Researcher: The binder covers a mostly helical surface and an adjoining strand on a bacterial ABM domain-containing protein.

The target is: MSVLTIIARLKAKPGHEADLERELSALLAPTRAEKGCIQYDMHRSHQDPGLFYFYENWESRELWNDHMKTPHITGFGAKQGDLAESWELFEGEKVG

The starting antibody Fv is: VH: EVTLKESGPALVKPTQTLTLTCTFSGFSESLSEMSAGWIRQPPGKALEWLANIMYRDRKYYNPSLKNRLTISKDTSKNQVVLTMTNMDPVDTATYYCARTVFQFFLVWGQGTMVTVSS VL: DIQMTQSPSSLSASVGDRVTITCLASEDISVFLAWYQQKPGKAPKLLIYAVTVLDSGVPSRFSGSGSGTDYTLTISSLQPEDFATYYCQQARKLPLTFGGGTKVEIK

In silico complex, binder last:
Amino acid sequence: MSVLTIIARLKAKPGHEADLERELSALLAPTRAEKGCIQYDMHRSHQDPGLFYFYENWESRELWNDHMKTPHITGFGAKQGDLAESWELFEGEKVG
Amino acid sequence: EVTLKESGPALVKPTQTLTLTCTFSGFSESLSEMSAGWIRQPPGKALEWLANIMYRDRKYYNPSLKNRLTISKDTSKNQVVLTMTNMDPVDTATYYCARTVFQFFLVWGQGTMVTVSS
Amino acid sequence: DIQMTQSPSSLSASVGDRVTITCLASEDISVFLAWYQQKPGKAPKLLIYAVTVLDSGVPSRFSGSGSGTDYTLTISSLQPEDFATYYCQQARKLPLTFGGGTKVEIK
């Protein structure tokens, strides 16, 4: 049974960089308190201040599914379409 | 528990304007923090997206229905309103409202059937 | 516009069968894919969003998979309550578009 690795990429719409960073930063504490959250780290690009990556590890896919249904995630999901021009997700497992 | 209920006329005549109202209940936060959309389904046919309204009132419309659609929120009544002008018999369908999250439709209303005929 | 093609358009199956429904997008939609179940006379109900995330209360016999343009809904052991029409929907790009549906009927 391997740990689920998630890498999420979000790019802010022009002029919404600070708003997106604020809303994404608000996810950190509640997500880290969730059952099954091993790691939940937010990164800002050096070259693009509106580009953010999350590096996440979860005990299982089932617990990550639970995460995706939390009020803090669905609350962000209601806002995402106005704040971000793109959102991408890698789902995998550590092999090295 | 968020629930949604559509209301509006069951019958409209061709060329008339349809106004549909989606009433939200069970929502503990302000409707201004919620995003919603409208979808329709002609009898026996697939679902068609009409419009979304985002938490800060940004509006998105299906371009195939050019200039016929207007979506708005009335936060004082916990309502989202869709208007559709110049109705035609081909617009006969069940109309649904839904709560949107990540542009997916997480909670649907029961739907309201609208028939367009003389 | 991103066109969503579902196959098959209908199928007949028995209780206990494994059922697979496919959805093909005309371009890469990444994780922006949901599945809905609709019974006659009822509103659609969300089953899965973001390809793999089961909505609350959805039985574990439902699963989603896929990436890029090819996506699959699987029912591992069909139950009597699963006879319905299933729709996929992409959320990568506006306009939001649905597949044509797959009707699952009793054999």
């Amino acid at each position: 049974m391997s740990v689920l690795t998630i890498i999420a990429r979000l790019k802010a719409k022009p002029g919404h960089e600070a708003d997106l960073e604020r809303e994404l930063s608000a996810l950190l504490a509640p997500t880290r308190a969730e059952k099954g959250c091993i790691q939940y780290d937010m990164h800002r690009s050096h070259q693009d201040p509106g580009l953010f990556y999350f590096y996440e590890n979860w005990e299982s896919r089932e617990l990550w599914n639970d995460h995706m249904k939390t009020p803090h995630i669905t609350g962000f999901g209601a806002k995402q379409g106005d704040l971000a021009e793109s959102w991408e997700l890698f789902e995998g497992e550590k092999v090295g | 528990e968020v629930t949604l209920k559509e209301s509006g006329p069951a019958l409209v005549k061709p060329t008339q304007t349809l106004t549909l109202t989606c009433t939200f209940s069970g929502f503990s936060e302000s409707l201004s923090e919620m995003s919603a959309g409208w979808i329709r389904q002609p009898p026996g046919k697939a679902l068609e997206w009409l419009a979304n309204i985002m938490y800060r009132d940004r509006k998105y419309y299906n371009p195939s229905l050019k200039n016929r659609l207007t979506i708005s929120k009335d936060t004082s009544k916990n309502q989202v309103v869709l208007t559709m002008t110049n109705m035609d018999p081909v617009d006969t369908a069940t109309y649904y409202c839904a709560r949107t999250v990540f542009q997916f439709f997480l909670v649907w209303g029961q739907g309201t059937m609208v028939t367009v005929s003389s | 516009d991103i066109q969503m093609t579902q196959s098959p358009s209908s199928l007949s199956a028995s209780v206990g069968d494994r059922v697979t429904i496919t959805c093909l997008a005309s371009e890469d939609i990444s994780v922006f894919l949901a599945w809905y179940q609709q019974k006659p006379g009822k509103a659609p109900k969300l089953l899965i969003y973001a390809v793999t995330v089961l909505d609350s209360g959805v039985p574990s016999r439902f699963s989603g998979s896929g990436s890029g343009t090819d996506y699959t809904l699987t029912i591992s052991s069909l139950q009597p309550e699963d006879f319905a029409t299933y729709y996929c929907q992409q959320a990568r790009k506006l306009p939001l578009t649905f597949g044509g549906g797959t009707k699952v009927e009793i054999k």

Modeller: All structures and binding effects here are computed, and none has been checked by experiment. Numbering is sequential along each chain. Binder residues are marked heavy or light; the rest are the target's.

Researcher: Light Ser30, in CDR-L1, has no steady contact. Is Ser30Trp a gain, a loss or neutral?

Modeller: A predicted loss. Tryptophan rests against Glu88, perhaps shielding that charge from water.

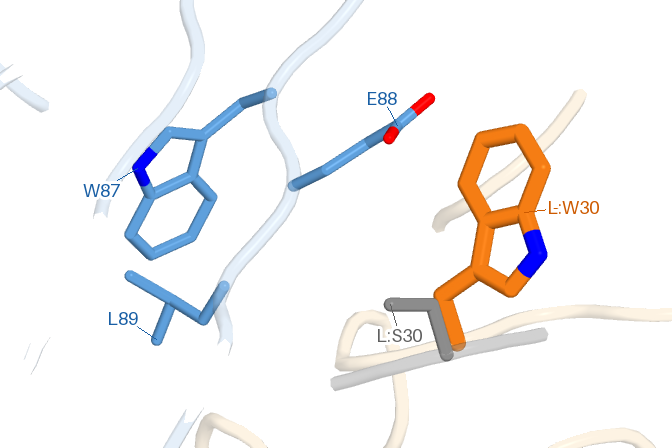
Light Ser30Trp near Trp87, Glu88 and Leu89, with the old side chain gray, the new one orange and target residues blue. Throughout, dashed lines are the polar contacts of just the one model drawn; the discussion ignores those that don't recur across predictions.

Researcher: Light Tyr49, in the framework, touches Met68 and hydrogen-bonds to its backbone. How does Tyr49Arg alter the interaction?

Modeller: Predicted binding is about the same, so tyrosine stays. Arginine only grazes Met68, Lys69 and Thr74, suggesting that tyrosine's contacts are dispensable.

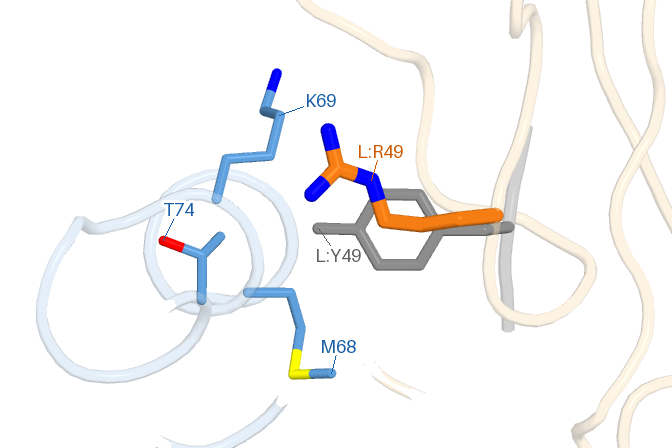
Light Tyr49Arg near Met68, Lys69 and Thr74.

Researcher: Heavy Met54, in CDR-H2, lies against Gly81 and Asp82. Is Met54Gly a stronger binder?

Modeller: Yes, it is predicted stronger and becomes the working design. Glycine hardly reaches Asp82, but heavy Tyr55 gains a backbone hydrogen bond to it. Removing bulk probably lets the loop settle closer.

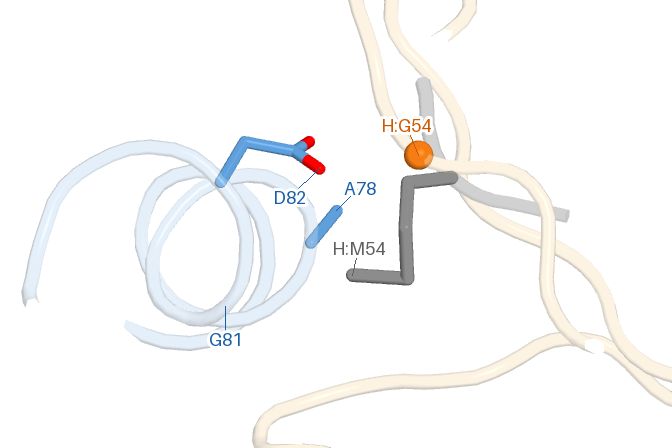
Heavy Met54Gly near Ala78, Gly81 and Asp82.

Researcher: Heavy Ser35, in CDR-H1, touches Ala78 and bonds to its backbone. Heavy Tyr55 covers Lys79, Asp82 and Leu83. With Ser35Trp/Tyr55Val, does binding go down?

Modeller: Yes, predicted binding drops sharply. No reliable pose emerges, so crowding by tryptophan is only a guess.

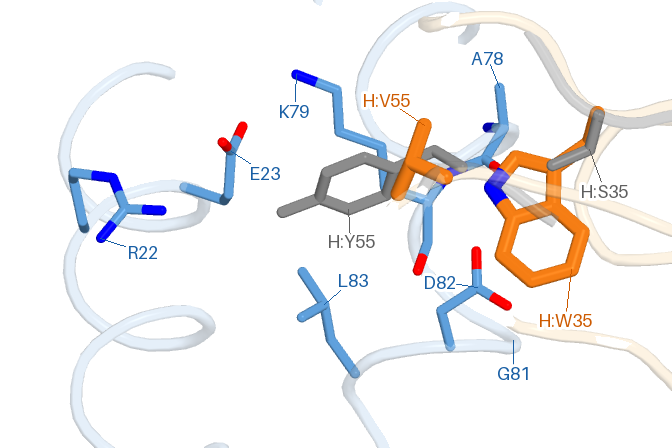
Heavy Ser35Trp/Tyr55Val laid onto the earlier pose, near Ala78, Lys79 and Asp82.

Researcher: How would you label heavy Tyr55Val alone, replacing that same ring?

Modeller: A predicted loss, though milder. Valine keeps the backbone bond and meets Ala78 and Lys79, but seems too short to cover Asp82 and Leu83.

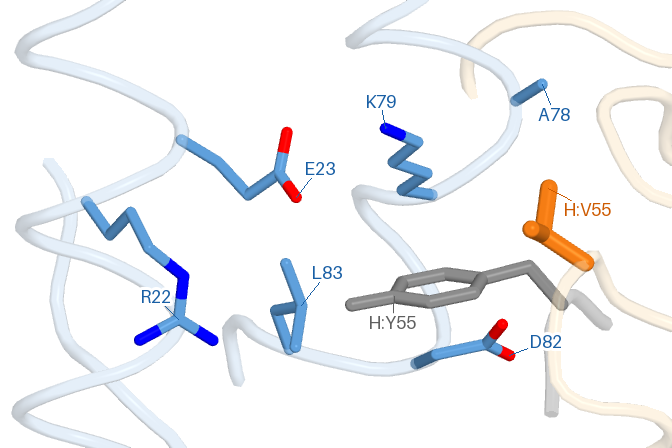
Heavy Tyr55Val near Ala78, Lys79, Asp82 and Leu83.

Researcher: What does heavy Tyr55Gln, at the same spot, do to the interaction?

Modeller: It greatly diminishes it in the prediction, leaving no trustworthy pose. A flexible polar chain may be a poor substitute for a broad ring.

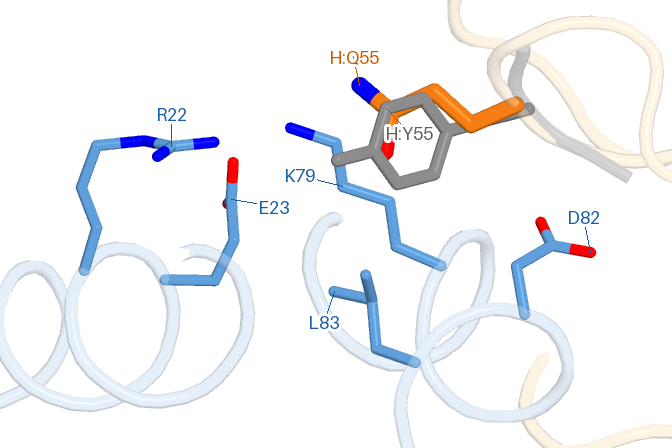
Heavy Tyr55Gln laid onto the earlier pose, near Lys79, Asp82 and Leu83.

Researcher: Light Phe32, in CDR-L1, leans on Trp87, while light Asp55, in CDR-L2, has no steady partner. Does Phe32Arg/Asp55Gly bind more strongly?

Modeller: Yes, as modelled, and both swaps join the working design. Arginine still touches Trp87, bonds to its backbone and forms a salt bridge with Glu88. Hydrogen bonds also appear from heavy Arg58 to His16, light Ser30 to Glu88, and the light Thr52 backbone to Asn65. Polar contact with the strand plausibly helps, but this trial isolates neither swap.

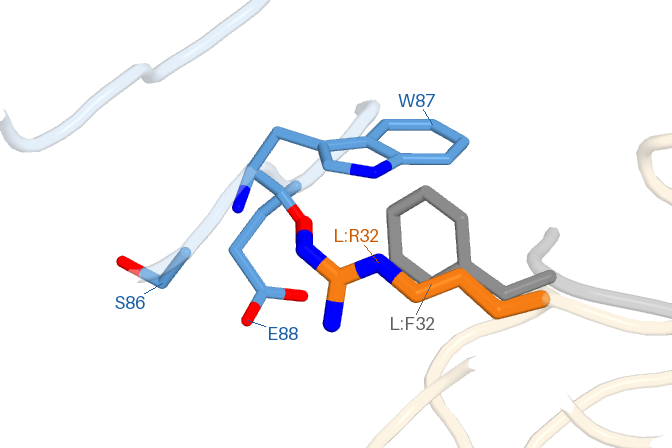
Light Phe32Arg near Ser86, Trp87 and Glu88.

Researcher: Heavy Ser35 sits against Ala78. If I introduce Ser35Lys, does binding fall?

Modeller: Yes, computed binding falls steeply. Lysine still meets Ala78, but contacts with His16, Asn65 and Lys69 are lost elsewhere. A long, charged chain in tight quarters may shift the binder.

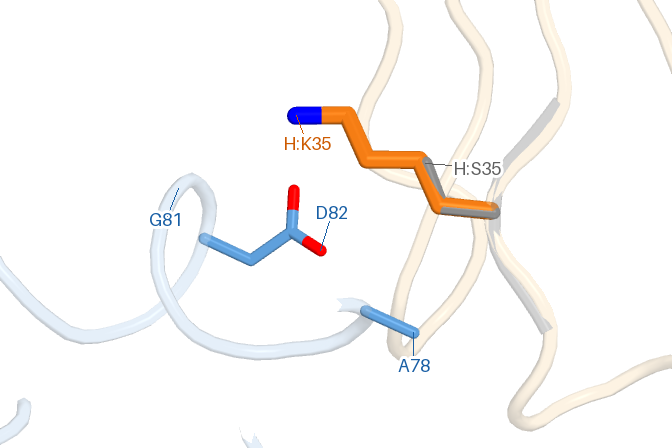
Heavy Ser35Lys near Ala78, Gly81 and Asp82.

Researcher: Heavy Gly54 grazes Asp82, and heavy Tyr60, also in CDR-H2, hydrogen-bonds to Lys13, Asp82 and the Gly81 backbone. Gain, loss or neutral for Gly54Ala/Tyr60Thr?

Modeller: A large predicted loss. Alanine adds no contact and threonine holds none. The salt bridge from heavy Glu33 to Lys79 disappears, as do bonds to His16 and Glu88. Both lost reach and added bulk could contribute.

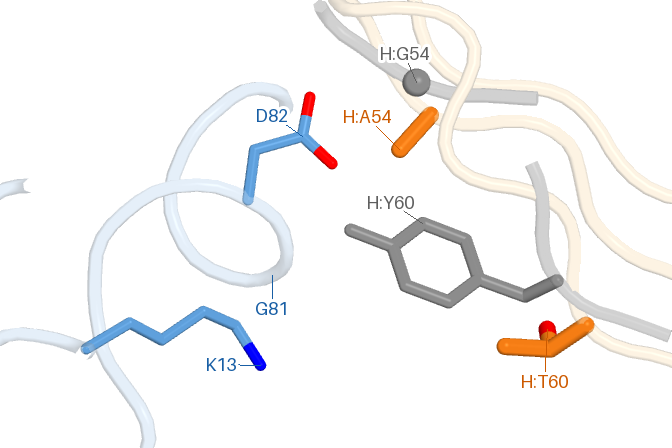
Heavy Gly54Ala/Tyr60Thr near Lys13, Gly81 and Asp82.

Researcher: How does heavy Tyr60Leu, replacing only that hydrogen-bonding tyrosine, change the interaction?

Modeller: The modelled interaction is diminished. Leucine finds no steady partner and the His16 bond goes, although heavy Phe104 now meets Trp87. Tyrosine's reach and hydroxyl probably both matter.

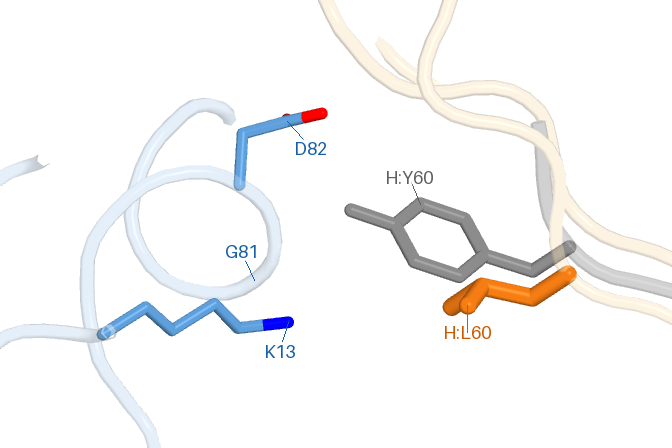
Heavy Tyr60Leu near Lys13, Gly81 and Asp82.

Researcher: Light Val53, in CDR-L2, contacts Asn65, Met68 and Lys69. Is Val53Ile stronger?

Modeller: No, it is expected to bind about as well, so valine stays. Isoleucine keeps Met68 and Lys69, while light Thr52 loses its Asn65 bond. The extra carbon apparently buys nothing.

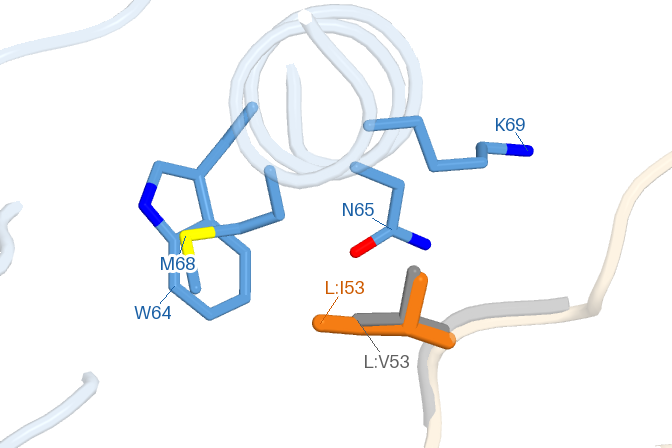
Light Val53Ile near Asn65, Met68 and Lys69.

Researcher: Heavy Arg58, in CDR-H2, touches Asp82, bonds to His16 and sits near the similarly charged Lys13. Heavy Thr100, in CDR-H3, skims Ala78. Does Arg58Lys/Thr100Val lower binding?

Modeller: No, predicted binding goes up, and both swaps are carried forward. Lysine keeps the Asp82 contact without crowding Lys13, and valine still only skims Ala78. Bonds to His16 and Asn65 go. Reduced repulsion could explain the gain, but either swap may be responsible.

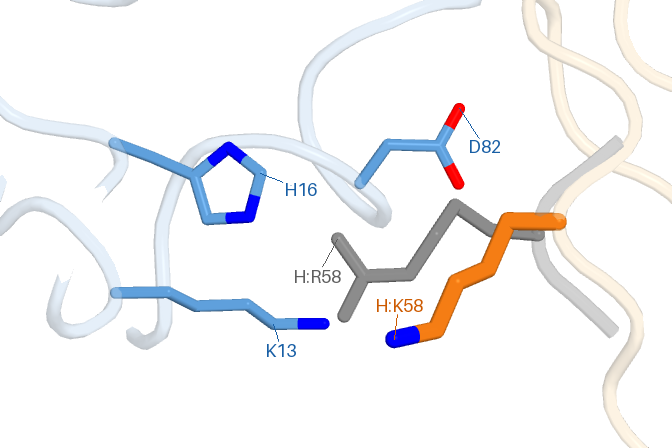
Heavy Arg58Lys near Lys13, His16 and Asp82.

Researcher: Heavy Glu33, in CDR-H1, pairs with Lys79, and heavy Tyr55 still covers Lys79, Asp82 and Leu83. Which label fits Glu33Arg/Tyr55His?

Modeller: A predicted loss. Histidine keeps the ring's contacts and adds a bond to Asp82, but arginine merely brushes Ala78. The Lys79 salt bridge vanishes, as does one from light Arg92 to Glu88. Reversing the charge beside Lys79 is the likelier cause.

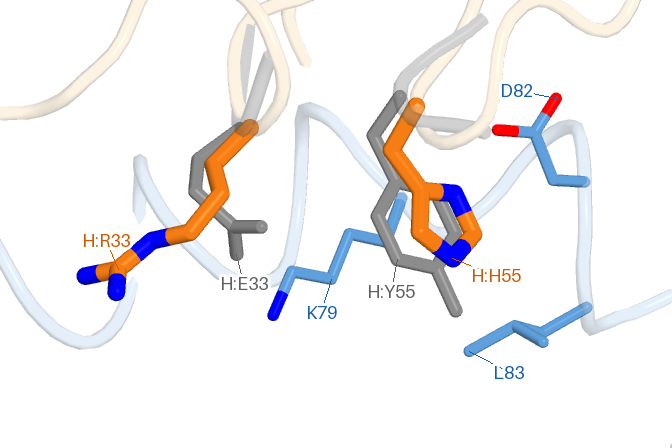
Heavy Glu33Arg/Tyr55His near Lys79, Asp82 and Leu83.

Researcher: Heavy Ser35 touches Ala78, while light Thr52, in CDR-L2, skims Arg61, Trp64, Asn65 and Glu91. How does heavy Ser35Asn/light Thr52Ile affect the interaction?

Modeller: It is predicted to weaken. Yet asparagine bonds to the Ala78 backbone, isoleucine rests on Trp64 and Glu91, and heavy Glu33 gains packing against Lys79. The contacts don't explain this result.

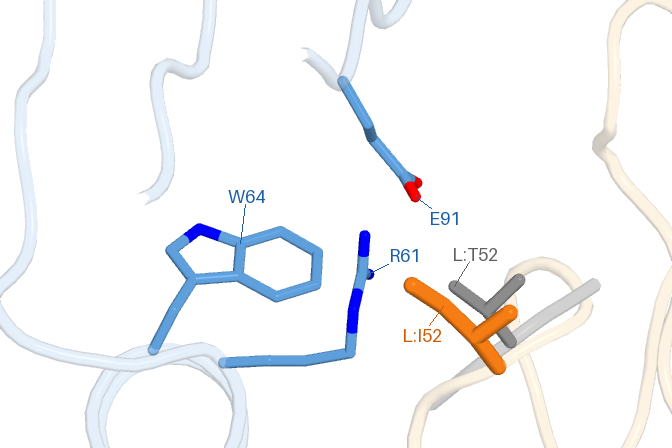
Light Thr52Ile near Arg61, Trp64 and Glu91.

Researcher: Light Arg32 touches Trp87, bonds to its backbone and pairs with Glu88. Is Arg32His a stronger binder?

Modeller: Yes, stronger by prediction, and it becomes the working design. Histidine gives up the salt bridge but keeps both Trp87 contacts, and light Val31 now meets Trp87 too. A compact ring that also hydrogen-bonds may combine the advantages of phenylalanine and arginine.

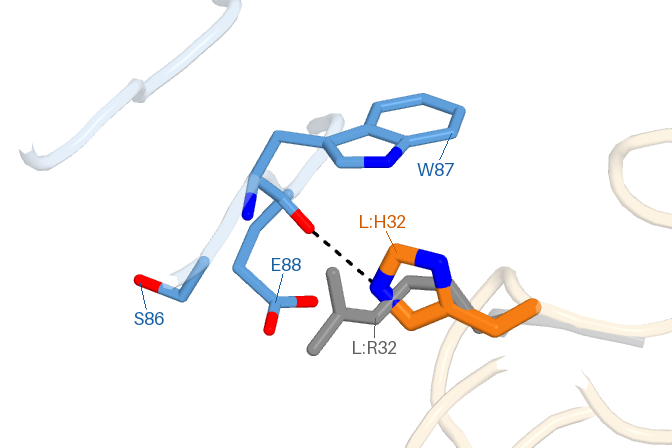
Light Arg32His near Ser86, Trp87 and Glu88.

Researcher: Heavy Glu33 pairs with Lys79, and heavy Gly54 grazes Asp82. If I introduce Glu33Gln/Gly54Lys, does binding go down?

Modeller: Yes, modelled binding drops a long way. Glutamine only brushes Ala78 and Lys79. Lysine reaches Asp82, but heavy Tyr55 loses its backbone bond and its Leu83 contact, and heavy Tyr60 its Gly81 bond. The missing salt bridge and renewed bulk may both hurt.

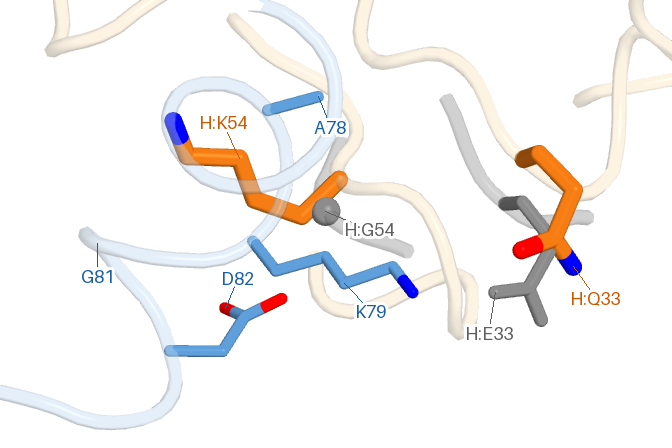
Heavy Glu33Gln/Gly54Lys near Ala78, Lys79, Gly81 and Asp82.

Researcher: Which design ranks highest overall?

Modeller: The one with heavy Met54Gly/Arg58Lys/Thr100Val and light Phe32His/Asp55Gly. It has a confidently modelled interface and is predicted to bind far better than the start.

Its sequence is: VH: EVTLKESGPALVKPTQTLTLTCTFSGFSESLSEMSAGWIRQPPGKALEWLANIGYRDKKYYNPSLKNRLTISKDTSKNQVVLTMTNMDPVDTATYYCARVVFQFFLVWGQGTMVTVSS VL: DIQMTQSPSSLSASVGDRVTITCLASEDISVHLAWYQQKPGKAPKLLIYAVTVLGSGVPSRFSGSGSGTDYTLTISSLQPEDFATYYCQQARKLPLTFGGGTKVEIK

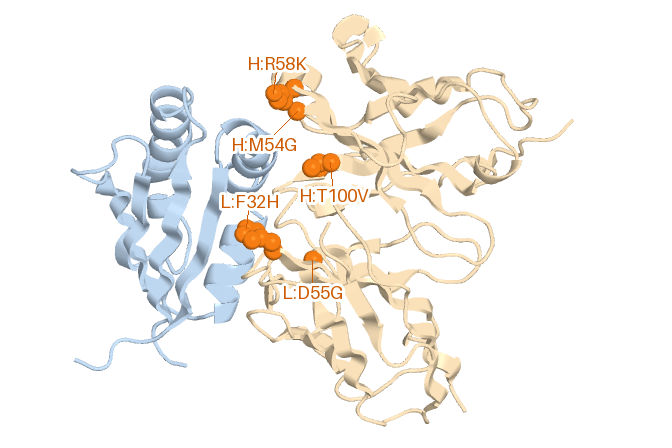
The whole final complex, with the target pale blue, the binder pale orange and side chains that differ from the start as orange spheres.

Researcher: What does this target want from a binder?

Modeller: Around Ala78 to Leu83, the predictions favor a close fit: glycine at heavy 54, a small serine at heavy 35, a tyrosine for packing at heavy 55 and another for hydrogen bonding at heavy 60. An acid at heavy 33, facing Lys79, also looks useful. Along the strand, they favor a polar ring at light 32 that meets Trp87 and bonds to its backbone.

Heavy Val101 and heavy Phe102 cover the helix around Gly77, heavy Arg56 pairs with Asp19, and light Arg92 with Glu88, though no trial varies them. Light 53 takes valine or isoleucine against Met68. Heavy Lys58, heavy Val100 and light Gly55 have support only from paired swaps.

The predictions disfavor bulk at heavy 35, heavy 54 or light 30, removing the ring at heavy 55 or heavy 60, and probably leaving Lys79 without its acidic partner.